Researcher: The target is a glutaredoxin-like protein from Auchenorrhyncha, and the binder is a 90-residue minibinder.

Target sequence: MEEKPKGLPRLKLYTKDPCPLCDELKEQLAPYQDRLQIVPVDITAPENSQYRKLYRYEIPVVFLEDRFVCKHRLDVSALERRLSQLEALQ

Starting design: SDEEEEDKIDHIVQYWSYLLGNISYEIAEKIAENIKKNGIDPKKIQKILKEIRKLESAEEKKKKLKKLFKMVGMDMSDEEIEKMYKAKNQ

Co-folded model of the target and the binder:
């Protein structure tokens, strides 16, 4: 009988293990779990070699619905602005 | 191993990029190259970066980052540091 809201915005987090800064950003995203679908993308995985080249020094890197939001650290203002726009269309 | 050393250097450059906020990939690569080429102890750099993060003054952070650039063989001007410390931290 449980229904989840359709169309929670997808947030891609480009990351790896170990990555302490990525872990910090994940912790900052914890309050957003009911507003976002958080999708980690491991840049060291063989299928992600193109992202490893792009993001090696940039991680953590955040995209919301395939649009860039921030890199290195969480930009809460940018995230909230983009997320509020998406939620208004729901 | 060589792989473990590369991971340590990568983390250092990621953390350096985190502190500055607007670093080019070219400068990030040069930092990594200079640490490796000059045989600089990554643990020493990591300690300094952690100390810089704890500072509350942007001016003190920039001053210490300039010294850290010099330590790895990069002579950055005040203007160059200011440009790198601009968009994400303000």
């Amino acid at each position: 009988m449980e229904e989840k809201p359709k169309g929670l915005p997808r947030l891609k987090l480009y990351t790896k293990d170990p990555c302490p800064l990525c872990d910090e950003l994940k912790e900052q995203l914890a309050p957003y779990q009911d507003r976002l679908q958080i999708v980690p993308v491991d840049i060291t995985a063989p299928e992600n070699s193109q992202y490893r080249k792009l993001y090696r020094y940039e991680i953590p890197v955040v995209f919301l619905e395939d649009r860039f939001v921030c890199k290195h650290r969480l930009d809460v203002s940018a995230l909230e602005r983009r997320l509020s726009q998406l939620e208004a269309l729901q | 191993s060589d792989e473990e050393e590369e991971d340590k250097i990568d983390h250092i450059v990621q953390y350096w990029s985190y502190l500055l906020g607007n670093i080019s990939y070219e400068i990030a690569e040069k930092i990594a190259e200079n640490i490796k080429k000059n045989g600089i102890d990554p643990k020493k750099i990591q300690k300094i970066l952690k100390e810089i993060r704890k500072l509350e003054s942007a001016e003190e952070k920039k001053k210490k980052l300039k010294k850290l650039f010099k330590m790895v063989g990069m002579d950055m001007s005040d203007e160059e540091i200011e440009k790198m410390y601009k968009a994400k931290n303000q």

How does the design sit?

Modeller: Mostly along its first helix. Binder Glu6 and Asp10 form salt bridges with target Arg56, whose backbone hydrogen-bonds to binder Gln14. Further along, binder His11 rests on target Pro20, and binder Tyr15 and Tyr18 on target Leu21. The second helix helps cover target Tyr57, while Arg53 in the third pairs with target Glu24. All structures and outcomes here are computed by a structural model, so they are plausible but unconfirmed by measurement.

Researcher: What about Glu29 to Ile, in the binder's second helix? The glutamate only grazes target Tyr57.

Modeller: Predicted affinity decreases sharply, and the model cannot place the binder with confidence. So faint an original contact doesn't explain the loss.

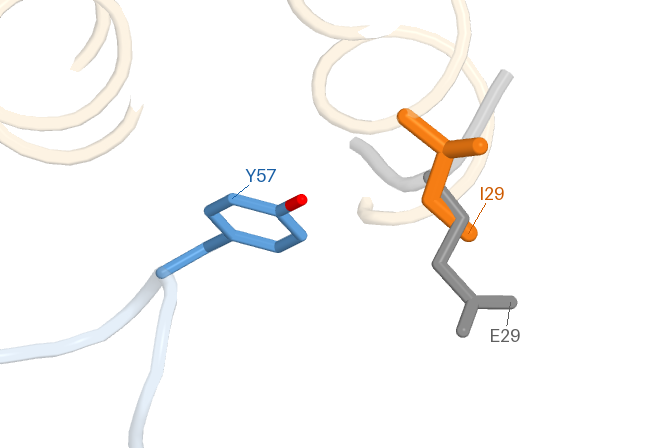
Binder Glu29 to Ile near target Tyr57, with the old side chain gray, the new one orange and target residues blue. Here and below, any dashes link polar atoms that lie close in one sampled model; only those that persist from model to model count as bonds in the text.

Researcher: And Glu6 to Asp, shortening a first-helix residue that pairs with target Arg56?

Modeller: That is predicted to bind worse. Asp6 has no lasting contact with the target. The charge is the same, but with one methylene fewer it probably falls short of the arginine.

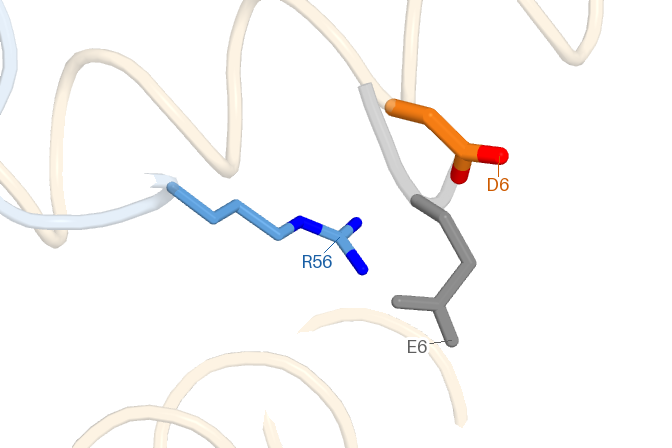
Binder Glu6 to Asp beside target Arg56.

Researcher: Take Glu3 to Lys, Tyr25 to Ser, Glu29 to Lys and Lys36 to Phe together. Binder Tyr25 lies against target Tyr57 and Glu29 brushes it; the others make no regular contact.

Modeller: The variant comes out far behind in the prediction. Ser25 only skims target Leu54 and Glu58. Binder Tyr15 and Tyr18 leave target Leu21, and binder Arg53 loses target Glu24 and sits near the like-charged target Arg73. Removing the aromatic ring may let the binder shift, though no substitution is isolated.

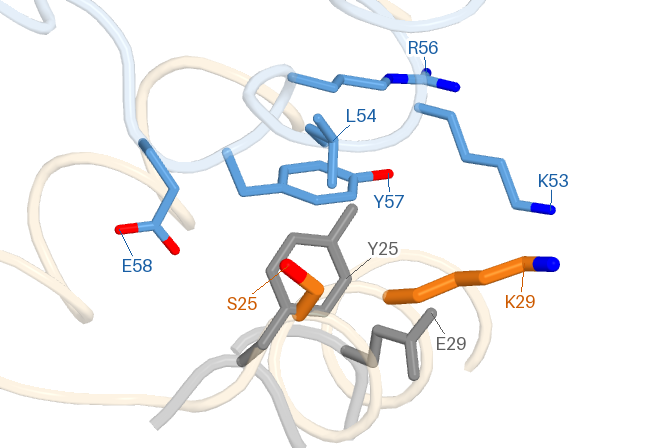
Binder Tyr25 to Ser and Glu29 to Lys, with target Leu54, Tyr57 and Glu58.

Researcher: Suppose we combine Asp10 to Glu, Tyr18 to Arg, Glu29 to Asn and Lys88 to Arg. Binder Asp10 pairs with target Arg56, Tyr18 packs against target Leu21, His72 and Arg73, Glu29 grazes target Tyr57, and Lys88 has no steady partner.

Modeller: This is predicted to weaken binding greatly, with no reliable placement. Arg18 would bring positive charge beside target Arg73, which is one possible cause.

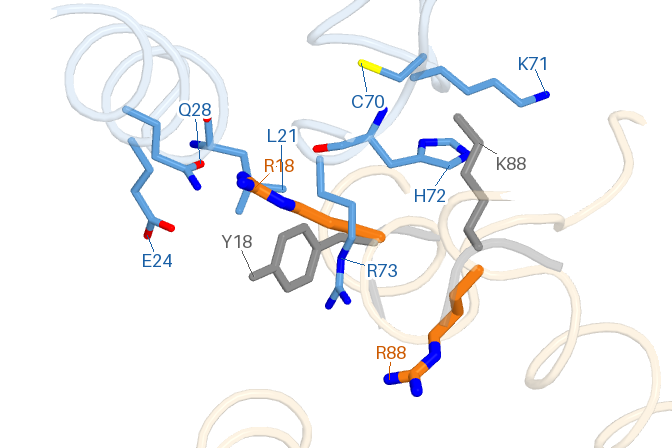
Binder Tyr18 to Arg and Lys88 to Arg, overlaid on the parent's pose near target Leu21, His72 and Arg73.

Researcher: What does His11 to Asn do? This first-helix histidine rests on target Pro20.

Modeller: Predicted affinity increases, and the variant becomes the parent sequence. Asn11 hydrogen-bonds to target Lys16. A small amide that accepts a bond from the lysine seems to suit this loop better than a ring against the proline.

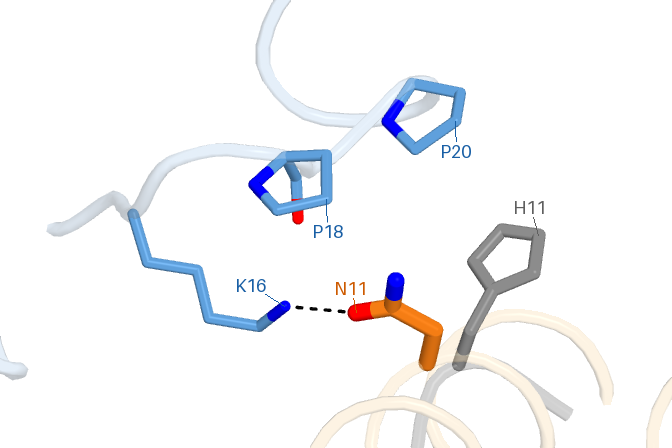
Binder His11 to Asn, with target Lys16, Pro18 and Pro20.

Researcher: One helical turn away, binder Asp7 now has a salt bridge with target Lys16. How does Asp7 to Ser fare?

Modeller: It outperforms the parent sequence in silico and replaces it. Ser7 hydrogen-bonds to target Lys16, and binder Asn11 gains a bond to the backbone of target Pro18. The smaller residue may let the helix settle against this loop, outweighing the lost charge pair.

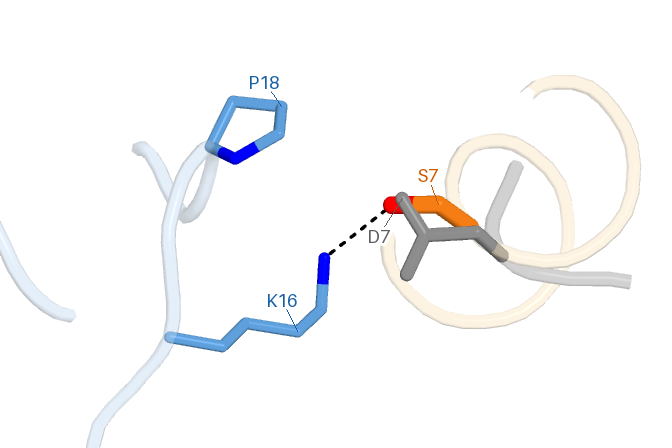
Binder Asp7 to Ser beside target Lys16 and Pro18.

Researcher: Consider Asp10 to Ser, Tyr18 to Phe, Ile23 to Val and Glu29 to Pro. Binder Asp10 and Tyr18 keep their partners, with Tyr18 also making a backbone hydrogen bond to target Arg73. Ile23, in a loop, brushes target Glu58, and Glu29 now packs against target Tyr57.

Modeller: The variant is predicted to bind much worse, and its position is uncertain. Serine cannot form the salt bridge to target Arg56, and proline may disrupt the second helix; either could contribute.

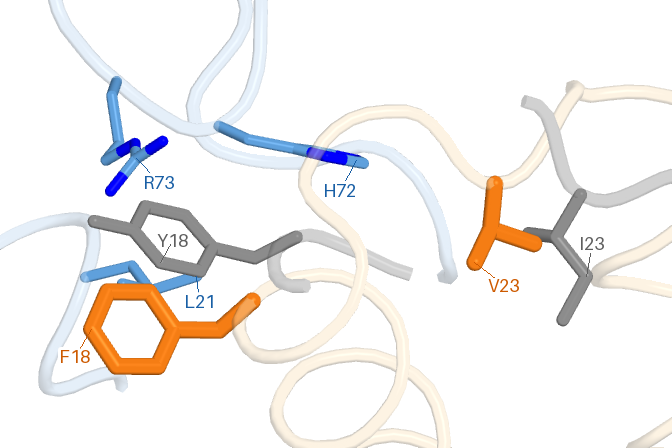
Binder Tyr18 to Phe and Ile23 to Val, with target Leu21, His72 and Arg73.

Researcher: What of Tyr18 to Glu, Ala28 to Phe, Ala32 to Thr and Asn89 to Tyr? Besides Tyr18's contacts, binder Ala28 sits against target Tyr57, Ala32 grazes it, and Asn89 is currently unengaged.

Modeller: It underperforms badly in silico. Glu18 keeps the tyrosine's packing partners and forms a salt bridge with target Arg73, but loses the backbone bond. Phe28 still meets target Tyr57. A carboxylate may be a poor cover for target Leu21, though the other substitutions could matter as much.

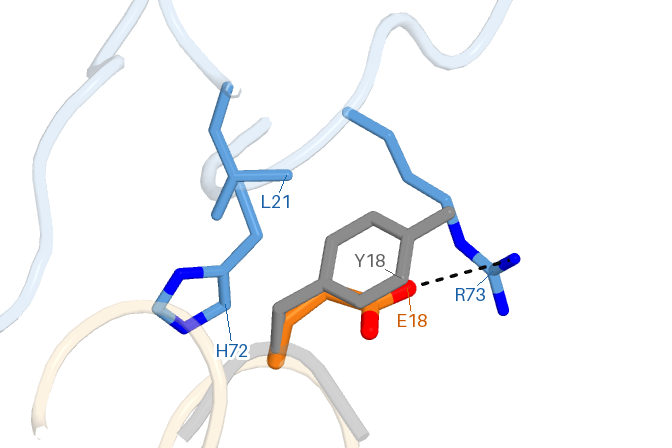
Binder Tyr18 to Glu among target Leu21, His72 and Arg73.

Researcher: How about Asp10 to Glu, Asn11 to Met, Tyr15 to His and Tyr25 to Arg? Those binder residues engage target Arg56, the Lys16 and Pro18 loop, Leu21 and Tyr57, respectively.

Modeller: Predicted affinity decreases steeply. Glu10 reaches target Arg52 as well as Arg56, but Met11 trades hydrogen bonds for packing on target Pro20, and binder Ser7 lets go of target Lys16. His15 hardly meets target Leu21, and Arg25 moves to target Leu54 and Glu58. The losses probably outweigh the added salt bridge.

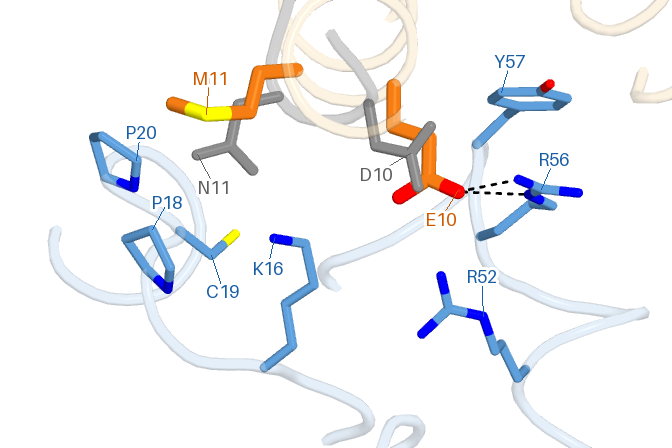
Binder Asp10 to Glu and Asn11 to Met, with target Lys16, Pro20, Arg52 and Arg56.

Researcher: Take Glu6 to Asp, Glu29 to Ala, Ala32 to Gly and Arg53 to His. Binder Glu6 and Arg53 pair with target Arg56 and Glu24, while the other two lie by target Tyr57.

Modeller: The prediction puts this far behind. Ala29 still packs against target Tyr57, but Asp6 only brushes target Arg56, Gly32 and His53 lose touch, and binder Tyr18 loses its backbone bond. Giving up salt bridges on both flanks is a likely cost.

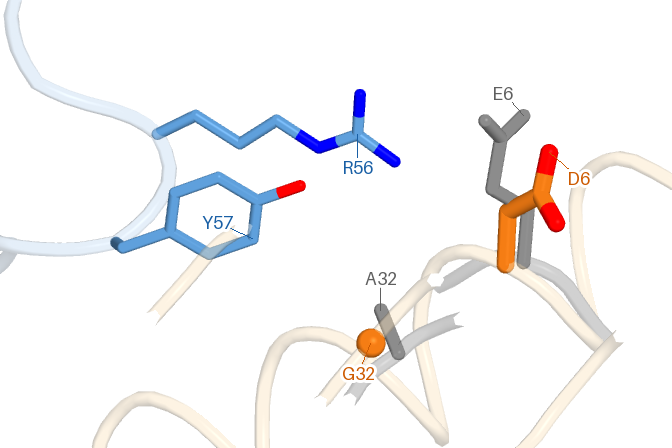
Binder Glu6 to Asp and Ala32 to Gly near target Arg56 and Tyr57.

Researcher: Binder Tyr25, Ala28, Glu29 and Ala32 all face target Tyr57. What happens with Tyr25 to Leu, Ala28 to Phe, Glu29 to Ala and Ala32 to Pro?

Modeller: Binding is predicted to weaken greatly, and no dependable pose emerges. Reshaping that whole face while putting proline in the helix may spoil the fit around the target's ring.

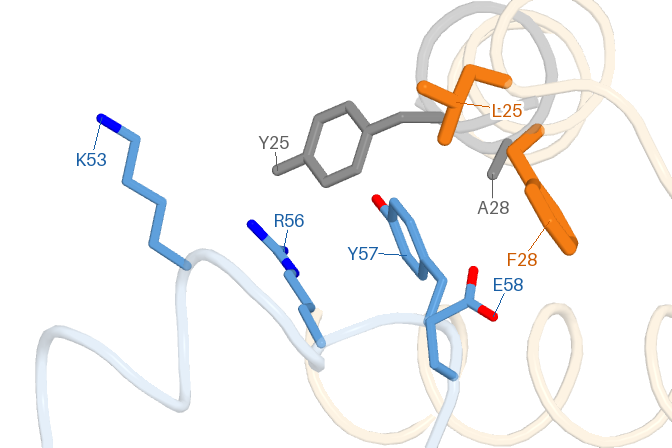
Binder Ala28 to Phe and Tyr25 to Leu, with target Lys53, Arg56, Tyr57 and Glu58.

Researcher: And Ala28 to Leu alone, where the alanine meets target Tyr57?

Modeller: It is predicted to bind far worse. Leu28 packs against the same tyrosine and finds no new partner. The contacts don't explain the drop, though a branched, nonpolar group may fit poorly near target Glu58.

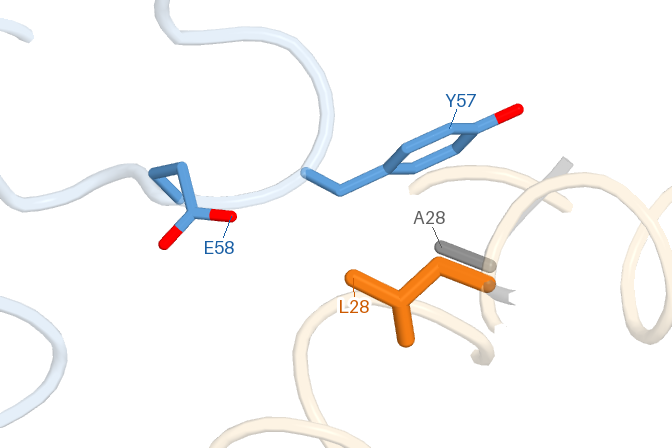
Binder Ala28 to Leu beside target Tyr57 and Glu58.

Researcher: What about Gln14 to Asn? The binder's glutamine bonds to the backbone of target Arg56 and packs against target Tyr57 and Ile59.

Modeller: Predicted affinity falls a long way. Asn14 keeps that bond and adds one to the backbone of target Glu58, but no longer reaches target Ile59. In these surroundings, the lost packing seems to matter more.

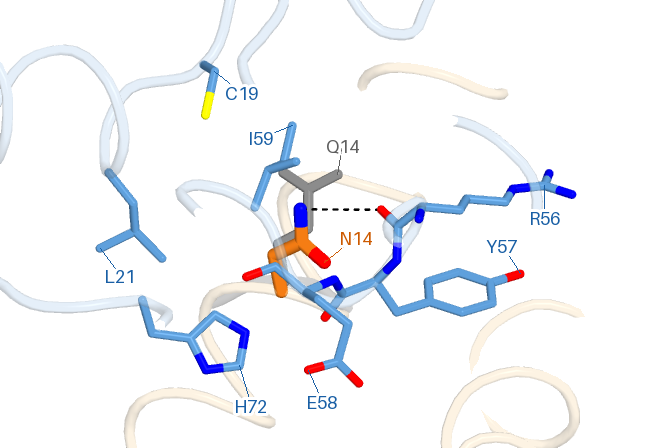
Binder Gln14 to Asn among target Arg56, Tyr57, Glu58 and Ile59.

Researcher: Consider Ser7 to Gln, Tyr18 to Gln, Glu29 to Leu and Ala87 to Val. Binder Ser7 bonds to target Lys16, Tyr18 covers target Leu21, His72 and Arg73, Glu29 meets target Tyr57, and Ala87 grazes target Arg73.

Modeller: The variant underperforms heavily in silico, without a trustworthy pose. Several contact sites change together, so the cause is unresolved.

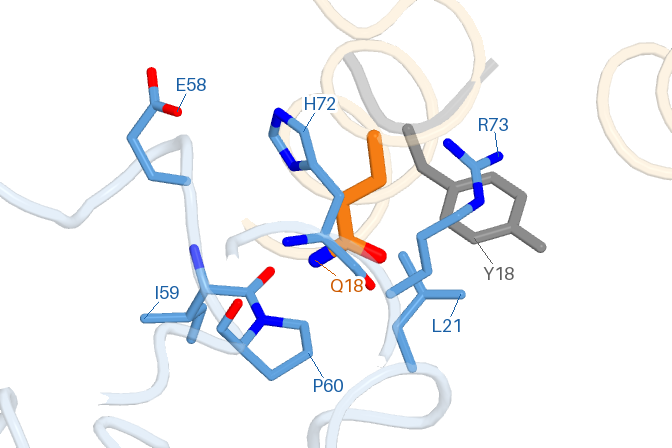
Binder Tyr18 to Gln, overlaid on the parent's pose near target Leu21, His72 and Arg73.

Researcher: What of Ser7 to Asp, Tyr18 to Leu, Ala28 to Leu and Arg53 to Asp? The old residues touch target Lys16, the Leu21 patch, Tyr57 and Glu24, respectively.

Modeller: It comes out far behind in the prediction. Asp7 regains its salt bridge, but binder Asn11 loses its bond to target Pro18, fitting the idea that serine helps seat this region. Leu18 keeps the packing without the backbone bond, and Asp53 switches to target Arg73. Leu28, still against target Tyr57, was already costly alone.

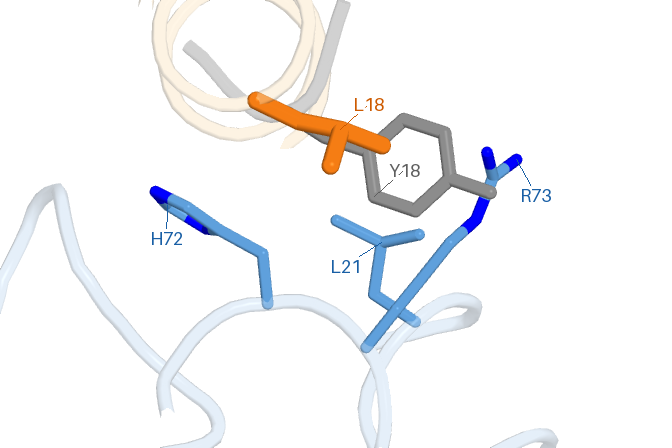
Binder Tyr18 to Leu, with target Leu21, His72 and Arg73.

Researcher: Suppose we combine Asp10 to Glu, Gln14 to Asn, Ser17 to Gly and Ala28 to Lys. Binder Asp10 pairs with target Arg56, Gln14 engages target Arg56, Tyr57 and Ile59, Ser17 brushes target Tyr57 and His72, and Ala28 meets target Tyr57.

Modeller: This is predicted to strengthen binding, and becomes the parent sequence. Glu10 forms salt bridges with target Lys16, Arg52 and Arg56. Asn14 bonds to the backbone of target Arg56 and Glu58, and this time also packs against target Ile59 and His72. Lys28 pairs with target Glu58 and hydrogen-bonds to target His72 and the Tyr57 backbone, despite the like-charged target Lys71 nearby.

Gly17 only grazes target His72, and may make room for a closer fit. Asn14 was unfavorable alone and Glu10 appeared in variants that fell behind, so the credit belongs to the combination.

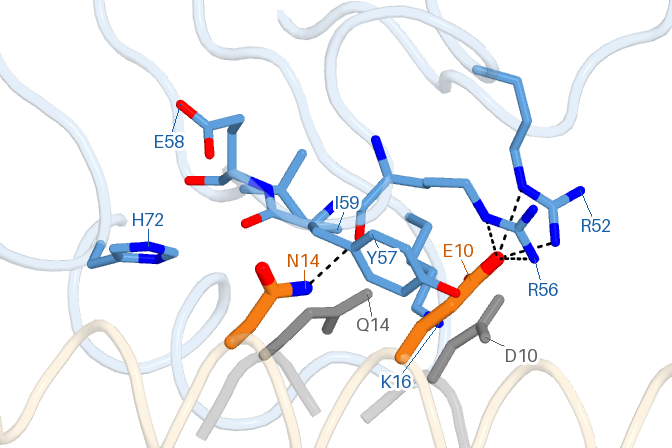
Binder Gln14 to Asn and Asp10 to Glu, with target Lys16, Arg52, Arg56, Glu58, Ile59 and His72.

Researcher: How about Glu3 to Leu, Glu10 to Asp, Asn11 to Ala and Asn89 to Leu? Binder Glu3 is unengaged, Glu10 and Asn11 hold the contacts just described, and Asn89 now rests on target Arg73.

Modeller: Predicted affinity decreases greatly. Asp10 no longer reaches target Arg52 or Tyr57, Ala11 loses the asparagine's hydrogen bonds, and Leu89 leaves target Arg73. Binder Ser7 also loses a bond to target Lys16, and binder Asn14 parts from target His72. Some new contacts appear, but they apparently cannot offset the thinner polar network.

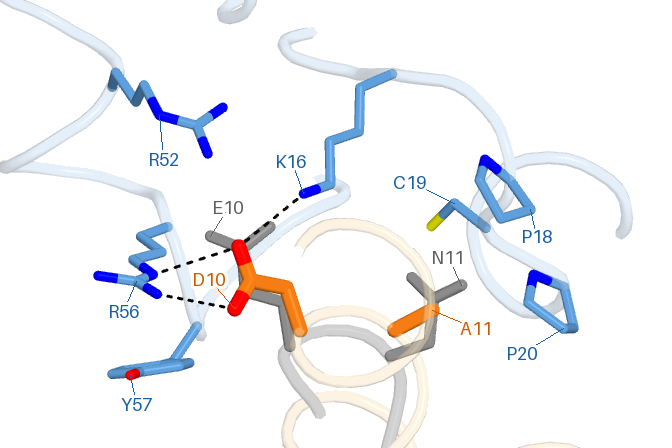
Binder Glu10 to Asp and Asn11 to Ala, with target Lys16, Pro18, Arg52 and Arg56.

Researcher: Which design is best overall?

Modeller: The one carrying Asp7 to Ser, Asp10 to Glu, His11 to Asn, Gln14 to Asn, Ser17 to Gly and Ala28 to Lys. It is predicted to bind far better than the starting design, with a confidently modelled interface.

Final sequence: SDEEEESKIENIVNYWGYLLGNISYEIKEKIAENIKKNGIDPKKIQKILKEIRKLESAEEKKKKLKKLFKMVGMDMSDEEIEKMYKAKNQ

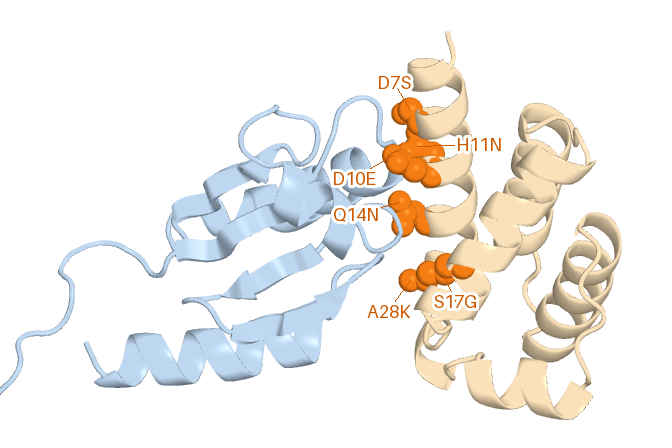
The final complex, with the target pale blue, the binder pale orange and side chains that differ from the start as orange spheres.

Researcher: So what does this target want from a binder?

Modeller: The predictions favor acidic side chains long enough to reach target Lys16, Arg52 and Arg56, supplied by binder Glu6 and Glu10. Beside the target's Lys16 and Pro18 loop, they favor small, neutral hydrogen-bonding residues, Ser7 and Asn11. Binder position 14 suits an amide that bonds to the target backbone while packing against target Ile59. Asparagine is favored there only in company with Glu10, Gly17 and Lys28, whose long, charged side chain spans target Tyr57, Glu58 and His72.

The best design also keeps binder Tyr15 and Tyr18 over target Leu21, binder Tyr25 against target Tyr57, and binder Arg53 paired with target Glu24, although these were only ever changed alongside other residues. The predictions argue against shortening binder Glu6, placing leucine at 28 or isoleucine at 29, and trading established packing or hydrogen bonds for an isolated salt bridge.